# Side-chain swaps in a nanobody against a LytTR family regulator

The nanobody covers a patch of β-strands and adjoining loops on a LytTR family transcriptional regulator from Bacteroidota. This surface mixes exposed aromatic and aliphatic side chains with polar and charged ones. All structures and binding effects described here come from computation, not from experiment.

Target sequence: MPQSIVLHTISETHIVRVQDIIYCKGDGPYTFFNLVNGKHLLVSKPLKHYEEILAAPWFLRTHQSYLVNKNYVEKIARSEYLVLKNNEEIPVSSRRKNYILNALAAL

Starting nanobody: QVQLQESGGGLVQAGGSLRLSCKASGIILSINAVTWYRQAPGKERELVALIFSSGWRMTVDSVKGRFTISRDNVQNTVYLEMNNLKPEDTAVYYCNAEDYSTKAAYWGQGTQVTVSS

Co-folded model of the target and the binder:
Amino acid sequence: MPQSIVLHTISETHIVRVQDIIYCKGDGPYTFFNLVNGKHLLVSKPLKHYEEILAAPWFLRTHQSYLVNKNYVEKIARSEYLVLKNNEEIPVSSRRKNYILNALAAL
Amino acid sequence: QVQLQESGGGLVQAGGSLRLSCKASGIILSINAVTWYRQAPGKERELVALIFSSGWRMTVDSVKGRFTISRDNVQNTVYLEMNNLKPEDTAVYYCNAEDYSTKAAYWGQGTQVTVSS
């Protein structure tokens, strides 16, 4: 896993430190990046592309549409969603529940 | 031929509200990501809000709780409802859509929002 990745948005090219990525949200051909310090980016590449770059064990595919940096996870609630350190809630799909619980236990 | 037409901008006093519209022809907004950007004088264009084909939406932290993005699929229109406007929201607001199959990006001409103190 690289220290930084290049993210091409419609307006600019950004060099982003992997540690600054809180989570990614995919939708078809698009991926939204939520970064530290209130920064947000939208790129025209699917989430699967970034799952291959932002690899386990550091990033967890919690849901078909979410890839989460485990360093920003505060807790798992009701075995249904993650609460992040910024208080955002990220769904965990039922098929991935045990995988995510095991990955978080290995911290 | 793809066209995006923004409307609904104008001059408003701080604390006021505006609703921006982005009406599209030649591209179906409901199956693509649609974003609102803004650009203040001397500043870089910045993302404000987005809505995905799935209906998932977000607004950036600086406007969170004040701005809402929504979509009307029948009218092929995306809206940005702006409440509790502040002078720092003064900018030209642009609608952007990217065709998911061709990767071609389309921009409207922009609509000016001016918030007086």

Numbering runs sequentially along each chain and follows no antibody scheme. Swapped residues always belong to the binder, and the residues they touch belong to the target. Each mutant is built on and compared with the template, the best design so far.

## N32L, L50S and F52I

In CDR2, L50 rests on target F32, and F52 lies against target K25, D27, Y30, F32 and L42. N32 in CDR1 has no stable partner.

Predicted binding is far weaker, and the model finds no reliable pose. Shrinking both CDR2 side chains probably uncovers the target's hydrophobic patch.

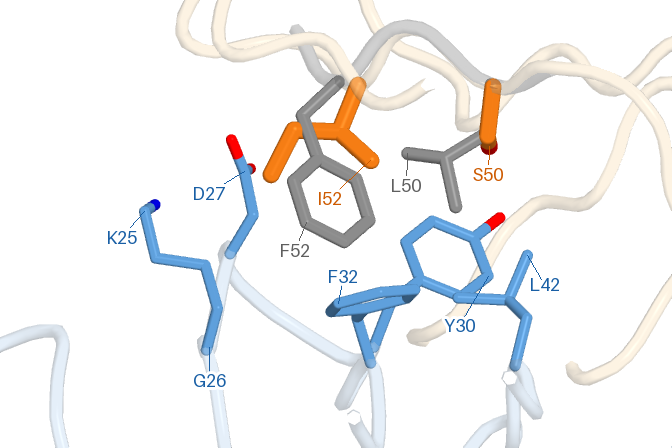
F52I and L50S, laid onto the template's pose near target Y30, F32 and L42, with old side chains gray, new ones orange and target residues blue. These views use one predicted model apiece and draw its polar contacts as dashes; the text follows the consensus of the predictions, so the two can differ.

## F52K, S53H and M58Q

Alongside F52, these swaps replace two more CDR2 residues: S53, hydrogen-bonded to target D27, and M58, which lies on target F32 and H40.

The mutant ranks far worse and has no dependable placement. Lysine would bring a charge into a largely nonpolar site, a plausible cost.

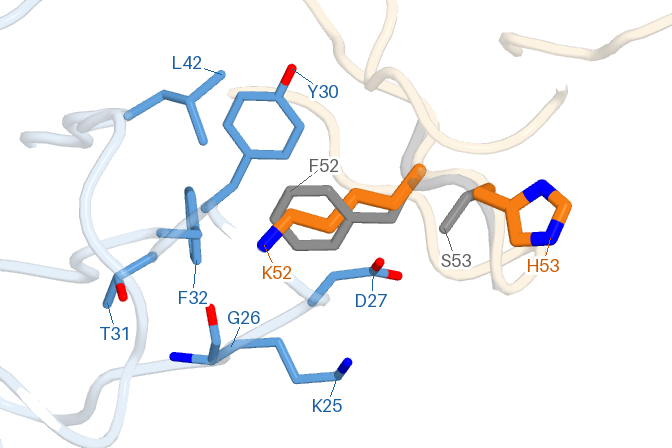
F52K and S53H, overlaid on the template's pose beside target K25, D27, Y30 and F32.

## F52I, S54Y and Y100R

F52 again loses its ring. S54 hydrogen-bonds to target D27, and Y100 in CDR3 leans on target P29 and Y30.

By the model, this mutant is much less likely to bind, and its position is unresolved. Removing two aromatic contacts around target Y30 may be the cause.

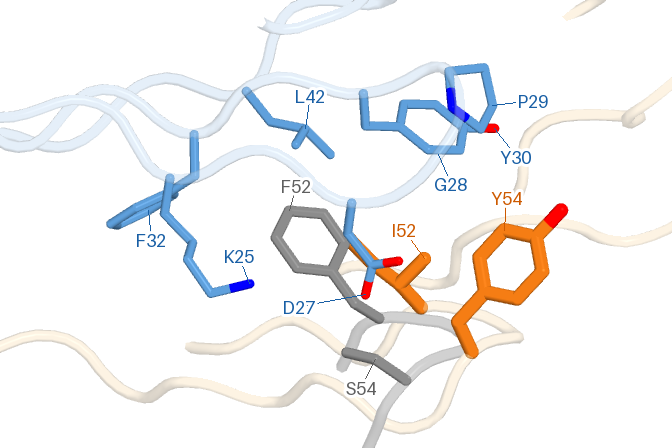
F52I and S54Y with target D27, Y30, F32 and L42.

## S54R, D99N and Y100H

Here the swaps affect S54, a partner of target D27, and Y100, on target P29 and Y30. D99 in CDR3 only grazes Y30.

The combination is computed to be unfavorable, with no trustworthy pose. Although arginine could pair with aspartate, it may be too long to take over from serine.

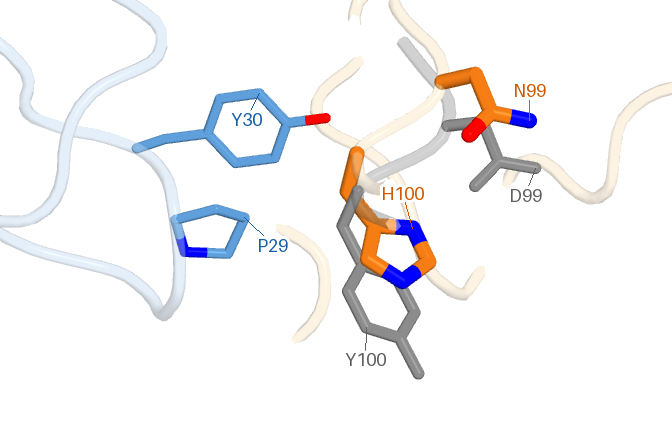
Y100H and D99N next to target P29 and Y30.

## F52L, S54R and D99T

Leucine replaces the broadly packed F52 ring, while S54 gives up its hydroxyl at target D27 and the peripheral D99 becomes threonine.

Predicted affinity is lower, and no clear binding mode emerges. Leucine is hydrophobic but lacks a flat face, though S54R, shared with the previous mutant, could equally be responsible.

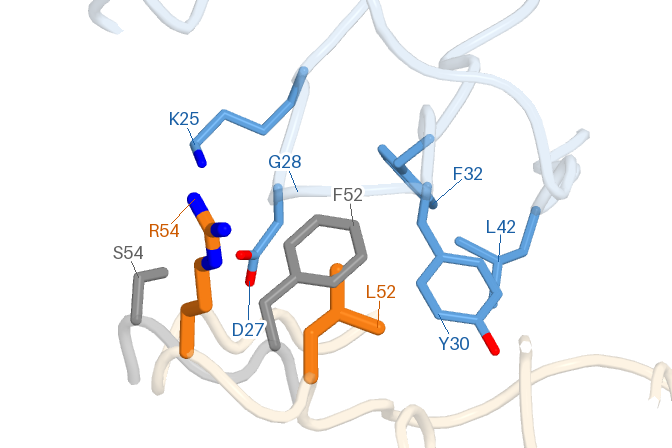
F52L and S54R among target D27, Y30, F32 and L42.

## N32D, M58S and E98R

N32 has no lasting contact, and M58 covers target F32 and H40. E98 in CDR3 packs against target Y30, makes a backbone hydrogen bond with it, and also bonds to target S44.

Predicted binding is far stronger, and this mutant becomes the template. R98 spans target I10, Y30 and L42 while keeping a hydrogen bond to S44. S58 still touches F32 and now hydrogen-bonds to H40, and D32 brushes Y30. Binder N96 gains contact with target I10, whereas F52 leaves K25 and S53 loses its bond to D27. Arginine's long stem and serine's hydroxyl may both help, but their contributions cannot be separated.

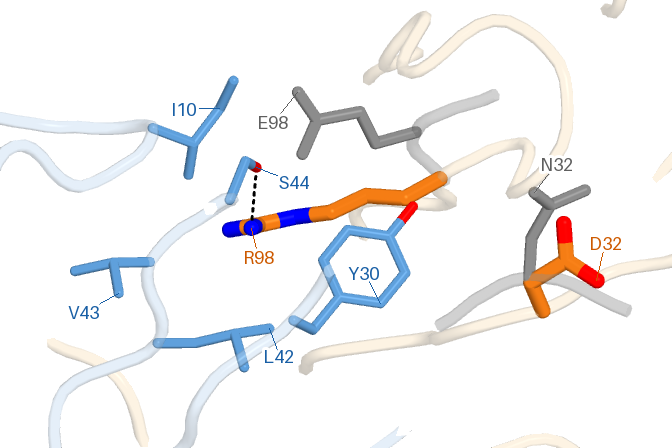
E98R and N32D with target I10, Y30, L42 and S44.

## S54T, R98S and Y100P

In the new template, S54 bonds to target D27, R98 reaches across I10, Y30, L42 and S44, and Y100 sits on G28 and P29.

This mutant ranks worse. T54 keeps the D27 bond and adds packing there, and P100 meets P29 and Y30. S98, however, makes only a backbone hydrogen bond with Y30, so the loss of arginine's reach is the likeliest explanation.

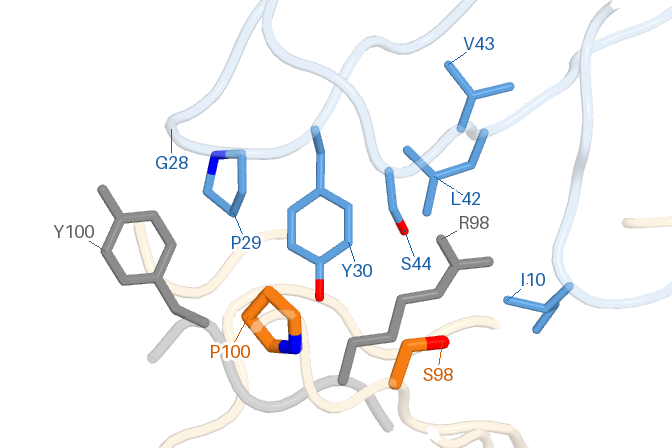
R98S and Y100P near target I10, P29, Y30, L42 and S44.

## T35H, S54T and R98I

T35 in CDR1 lies just within reach of target L42. It changes together with S54, at target D27, and R98, which extends to target S44.

The model rates binding far less likely and settles on no pose. Threonine at 54 has already proved able to hold D27, so suspicion falls on the bulky histidine or on isoleucine, whose side chain cannot hydrogen-bond.

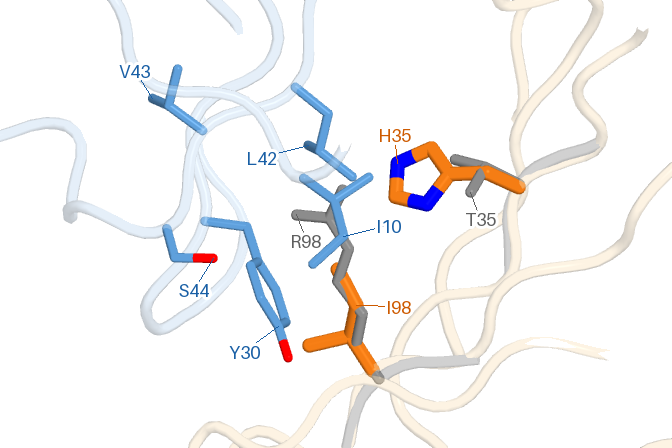
R98I and T35H, superimposed on the template's pose by target I10, Y30 and L42.

## T59Y, R98K and Y100F

T59 in CDR2 skims target H40. The other two swaps are conservative, affecting R98 on target I10, Y30, L42 and S44, and Y100 on G28 and P29.

Predicted affinity is much lower, with no credible pose. Lysine retains the charge but not the flat guanidinium group, hinting that positive charge alone is insufficient.

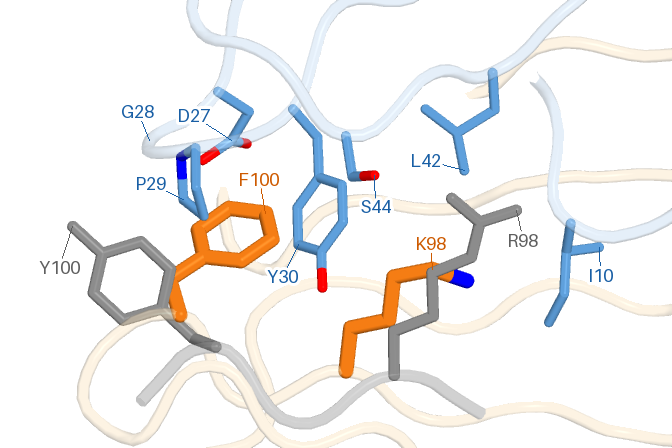
R98K and Y100F around target I10, P29, Y30 and L42.

## W56F, R98N and D99N

W56 in CDR2 lies on target K25 and F32 and hydrogen-bonds to target Y66. R98 bridges I10 and Y30, and D99 is at the fringe of Y30.

These swaps are computed to be strongly unfavorable. F56 keeps the packing but, lacking the indole NH, loses the Y66 bond. N98 packs against and bonds to Y30 alone, and N99 has no stable contact. Binder Y100 gains contacts with target D27 and Y30, while binder A33 leaves Y30 and A105 leaves I10. The losses apparently outweigh the gains.

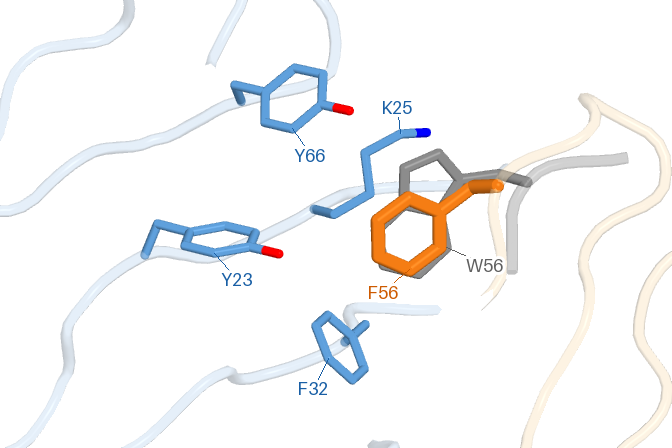
W56F beside target Y23, K25, F32 and Y66.

## S58I, N96D and A105L

S58 touches target F32 and bonds to H40. In CDR3, N96 and A105 both meet target I10.

The mutant ranks far worse and cannot be placed reliably. Isoleucine cannot make the H40 bond, and a new charge and extra bulk may both be unwelcome beside the nonpolar I10.

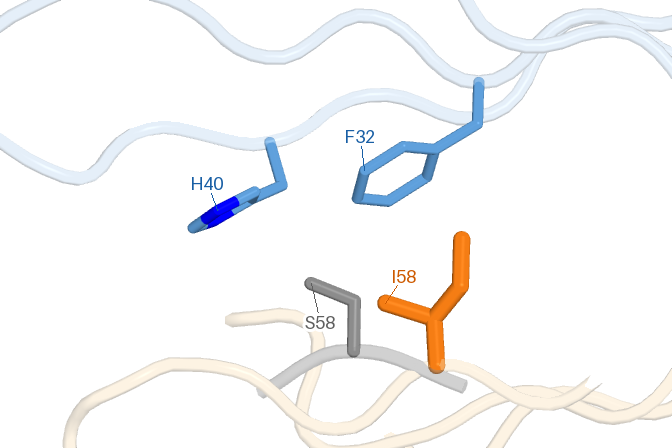
S58I facing target F32 and H40.

## T35S, R98K and Y100F

The pair of swaps at R98, over target Y30 and L42, and Y100, on G28 and P29, returns with a trimming of T35, which scarcely reaches L42.

Predicted binding is again far weaker, without a settled pose. The repeat points toward the shared pair, though it does not distinguish R98K from Y100F.

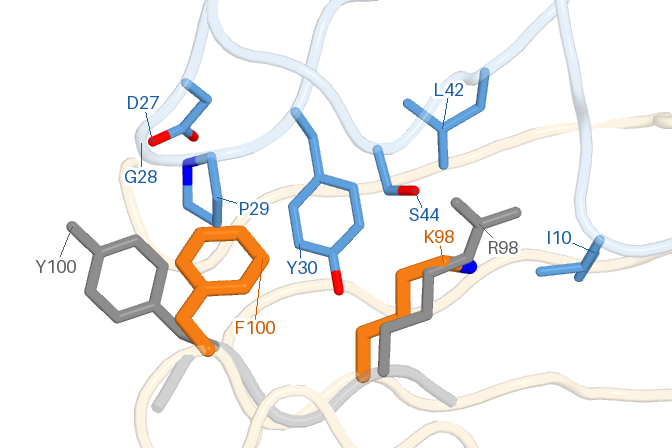
R98K and Y100F with target G28, P29, Y30 and S44.

## L50Y, W56F and R98Y

L50 now covers target F32 and L42, W56 bonds to Y66, and R98 stretches from I10 to S44.

By the model, binding is much less likely, and the pose is uncertain. Tyrosine may crowd position 50 and be too rigid at 98, while phenylalanine cannot supply the Y66 bond.

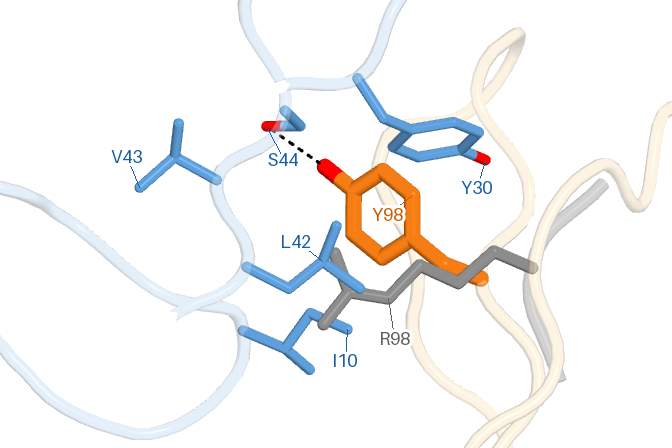
R98Y against target I10, Y30, L42 and S44.

## A33P, F52V and S58G

A33 in CDR1 touches target Y30, F52 lies across D27, Y30, F32 and L42, and S58 bonds to H40.

Predicted affinity falls sharply, and no convincing complex forms in the model. Valine and glycine probably leave gaps over target F32, and proline may distort the end of CDR1.

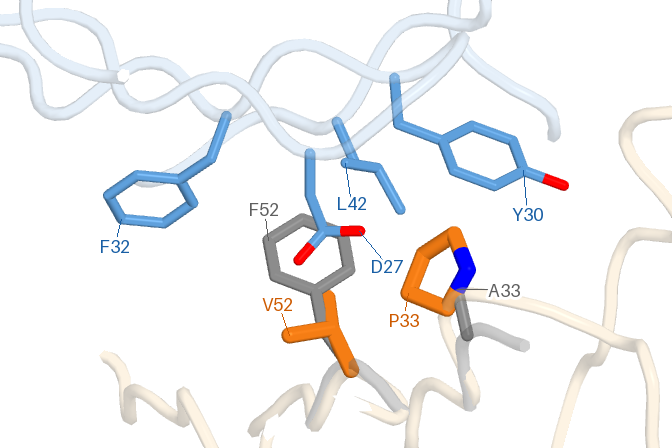
F52V and A33P, laid onto the template's pose near target D27, Y30, F32 and L42.

## D32S, T35R and F52W

Binder D32 and T35 make only glancing contact with target Y30 and L42, respectively. F52, which packs against both, receives a larger ring.

The result ranks far worse, with no reliable placement. Position 52 may need phenylalanine's size as well as its aromaticity, although arginine at 35 could itself crowd the interface.

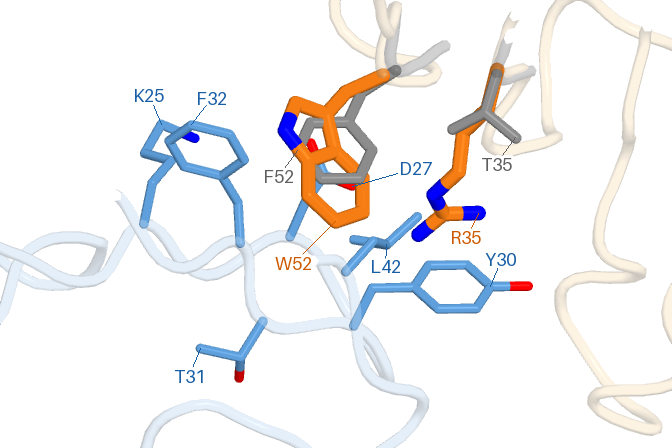
F52W and T35R, overlaid on the template's pose among target Y30, F32 and L42.

## V34T, Y100H and S101A

Y100 rests on target G28 and P29. Neither V34 in CDR1 nor S101 in CDR3 contacts the target consistently.

Predicted binding is stronger, and these swaps enter the template. H100 touches only P29, T34 and A101 remain without stable partners, and binder D32 gains a hydrogen bond to target Y30. A small adjustment of the loops may underlie the gain. Y100H also appeared in an earlier mutant that ranked worse, so it cannot be credited alone.

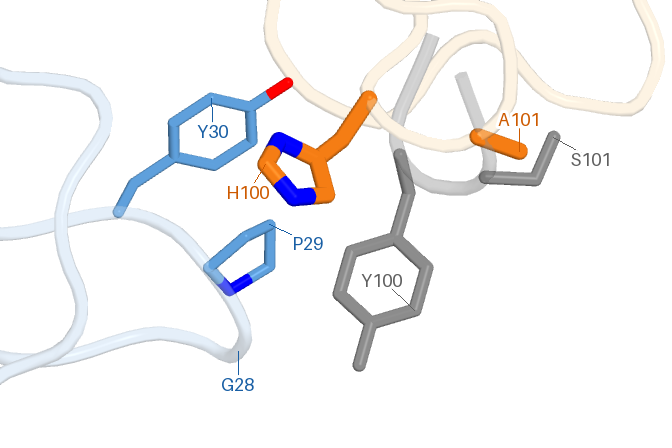
Y100H and S101A next to target G28, P29 and Y30.

## L50Y, W56V and T59N

All three sites lie in CDR2: L50 on target F32 and L42, W56 on K25, F32 and Y66, and T59 at the edge of H40.

The set is computed to be highly unfavorable and yields no dependable pose. Valine offers neither tryptophan's broad face nor its hydrogen bond, and tyrosine may again be too large at 50.

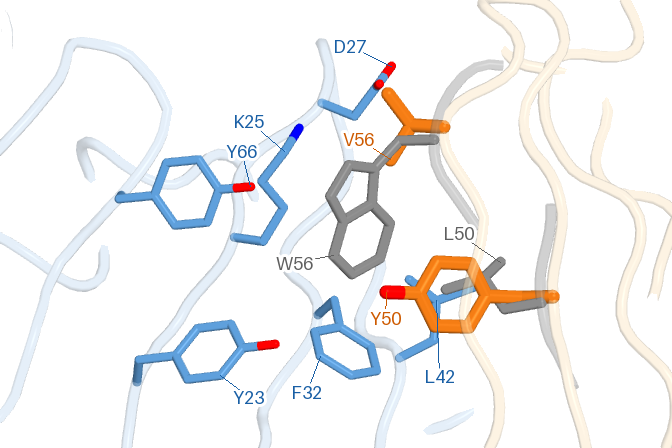
W56V and L50Y, superimposed on the template's pose by target K25, F32, L42 and Y66.

## I28T, I31P and A33V

Of these CDR1 residues, only A33 has a steady partner, target Y30.

Predicted affinity is higher, and the swaps are kept. V33 touches both Y30 and L42, while binder R98 withdraws from L42. Valine plausibly fills the space better than alanine. T28 and P31 make no stable target contact, but they could contribute through loop shape.

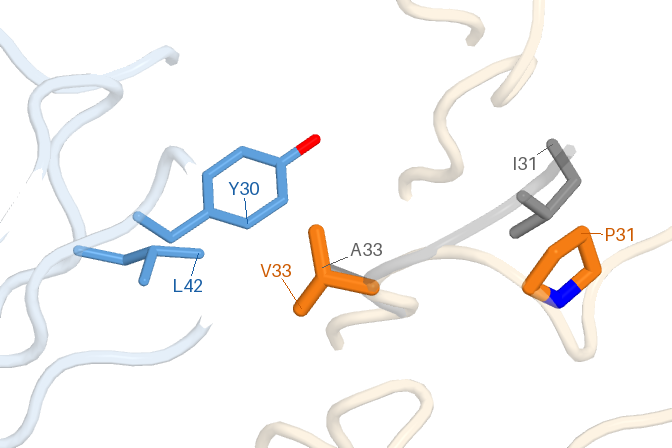
A33V and I31P near target Y30 and L42.

## The resulting design

This last mutant is the best overall, ranking far above the starting nanobody with a confidently predicted interface. It carries I28T, I31P, N32D, A33V, V34T, M58S, E98R, Y100H and S101A.

Final nanobody: QVQLQESGGGLVQAGGSLRLSCKASGITLSPDVTTWYRQAPGKERELVALIFSSGWRSTVDSVKGRFTISRDNVQNTVYLEMNNLKPEDTAVYYCNARDHATKAAYWGQGTQVTVSS

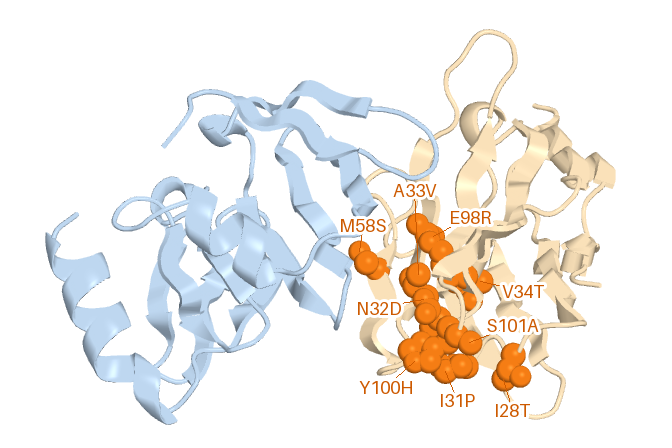
The whole final complex, with the target pale blue, the binder pale orange and side chains that differ from the start as orange spheres.

## What the target asks of a binder

The predictions favor close nonpolar cover of target Y30, F32 and L42, supplied by binder V33, L50, F52 and W56. Around this core they favor hydrogen bonds from binder D32 to target Y30, S54 to D27, W56 to Y66 and S58 to H40. At 98 they favor arginine, although in the final model its only steady contact is with Y30.

Binder Y37, N96, A105 and W107 surround target I10. Elsewhere in the framework, L47 lies on target H40 and L41, and K64 forms a salt bridge with target E88. Binder E44 and D61 sit near the like charges of target E12 and E88, respectively, but no mutant tests whether this matters.

Because the swaps come in groups, preferences at single positions remain inferences. The predictions argue against replacing L50, F52, W56 or R98, even with similar residues, against removing the hydroxyl at 58, and against bulky side chains at 35. They favor keeping this core and making modest changes at its rim.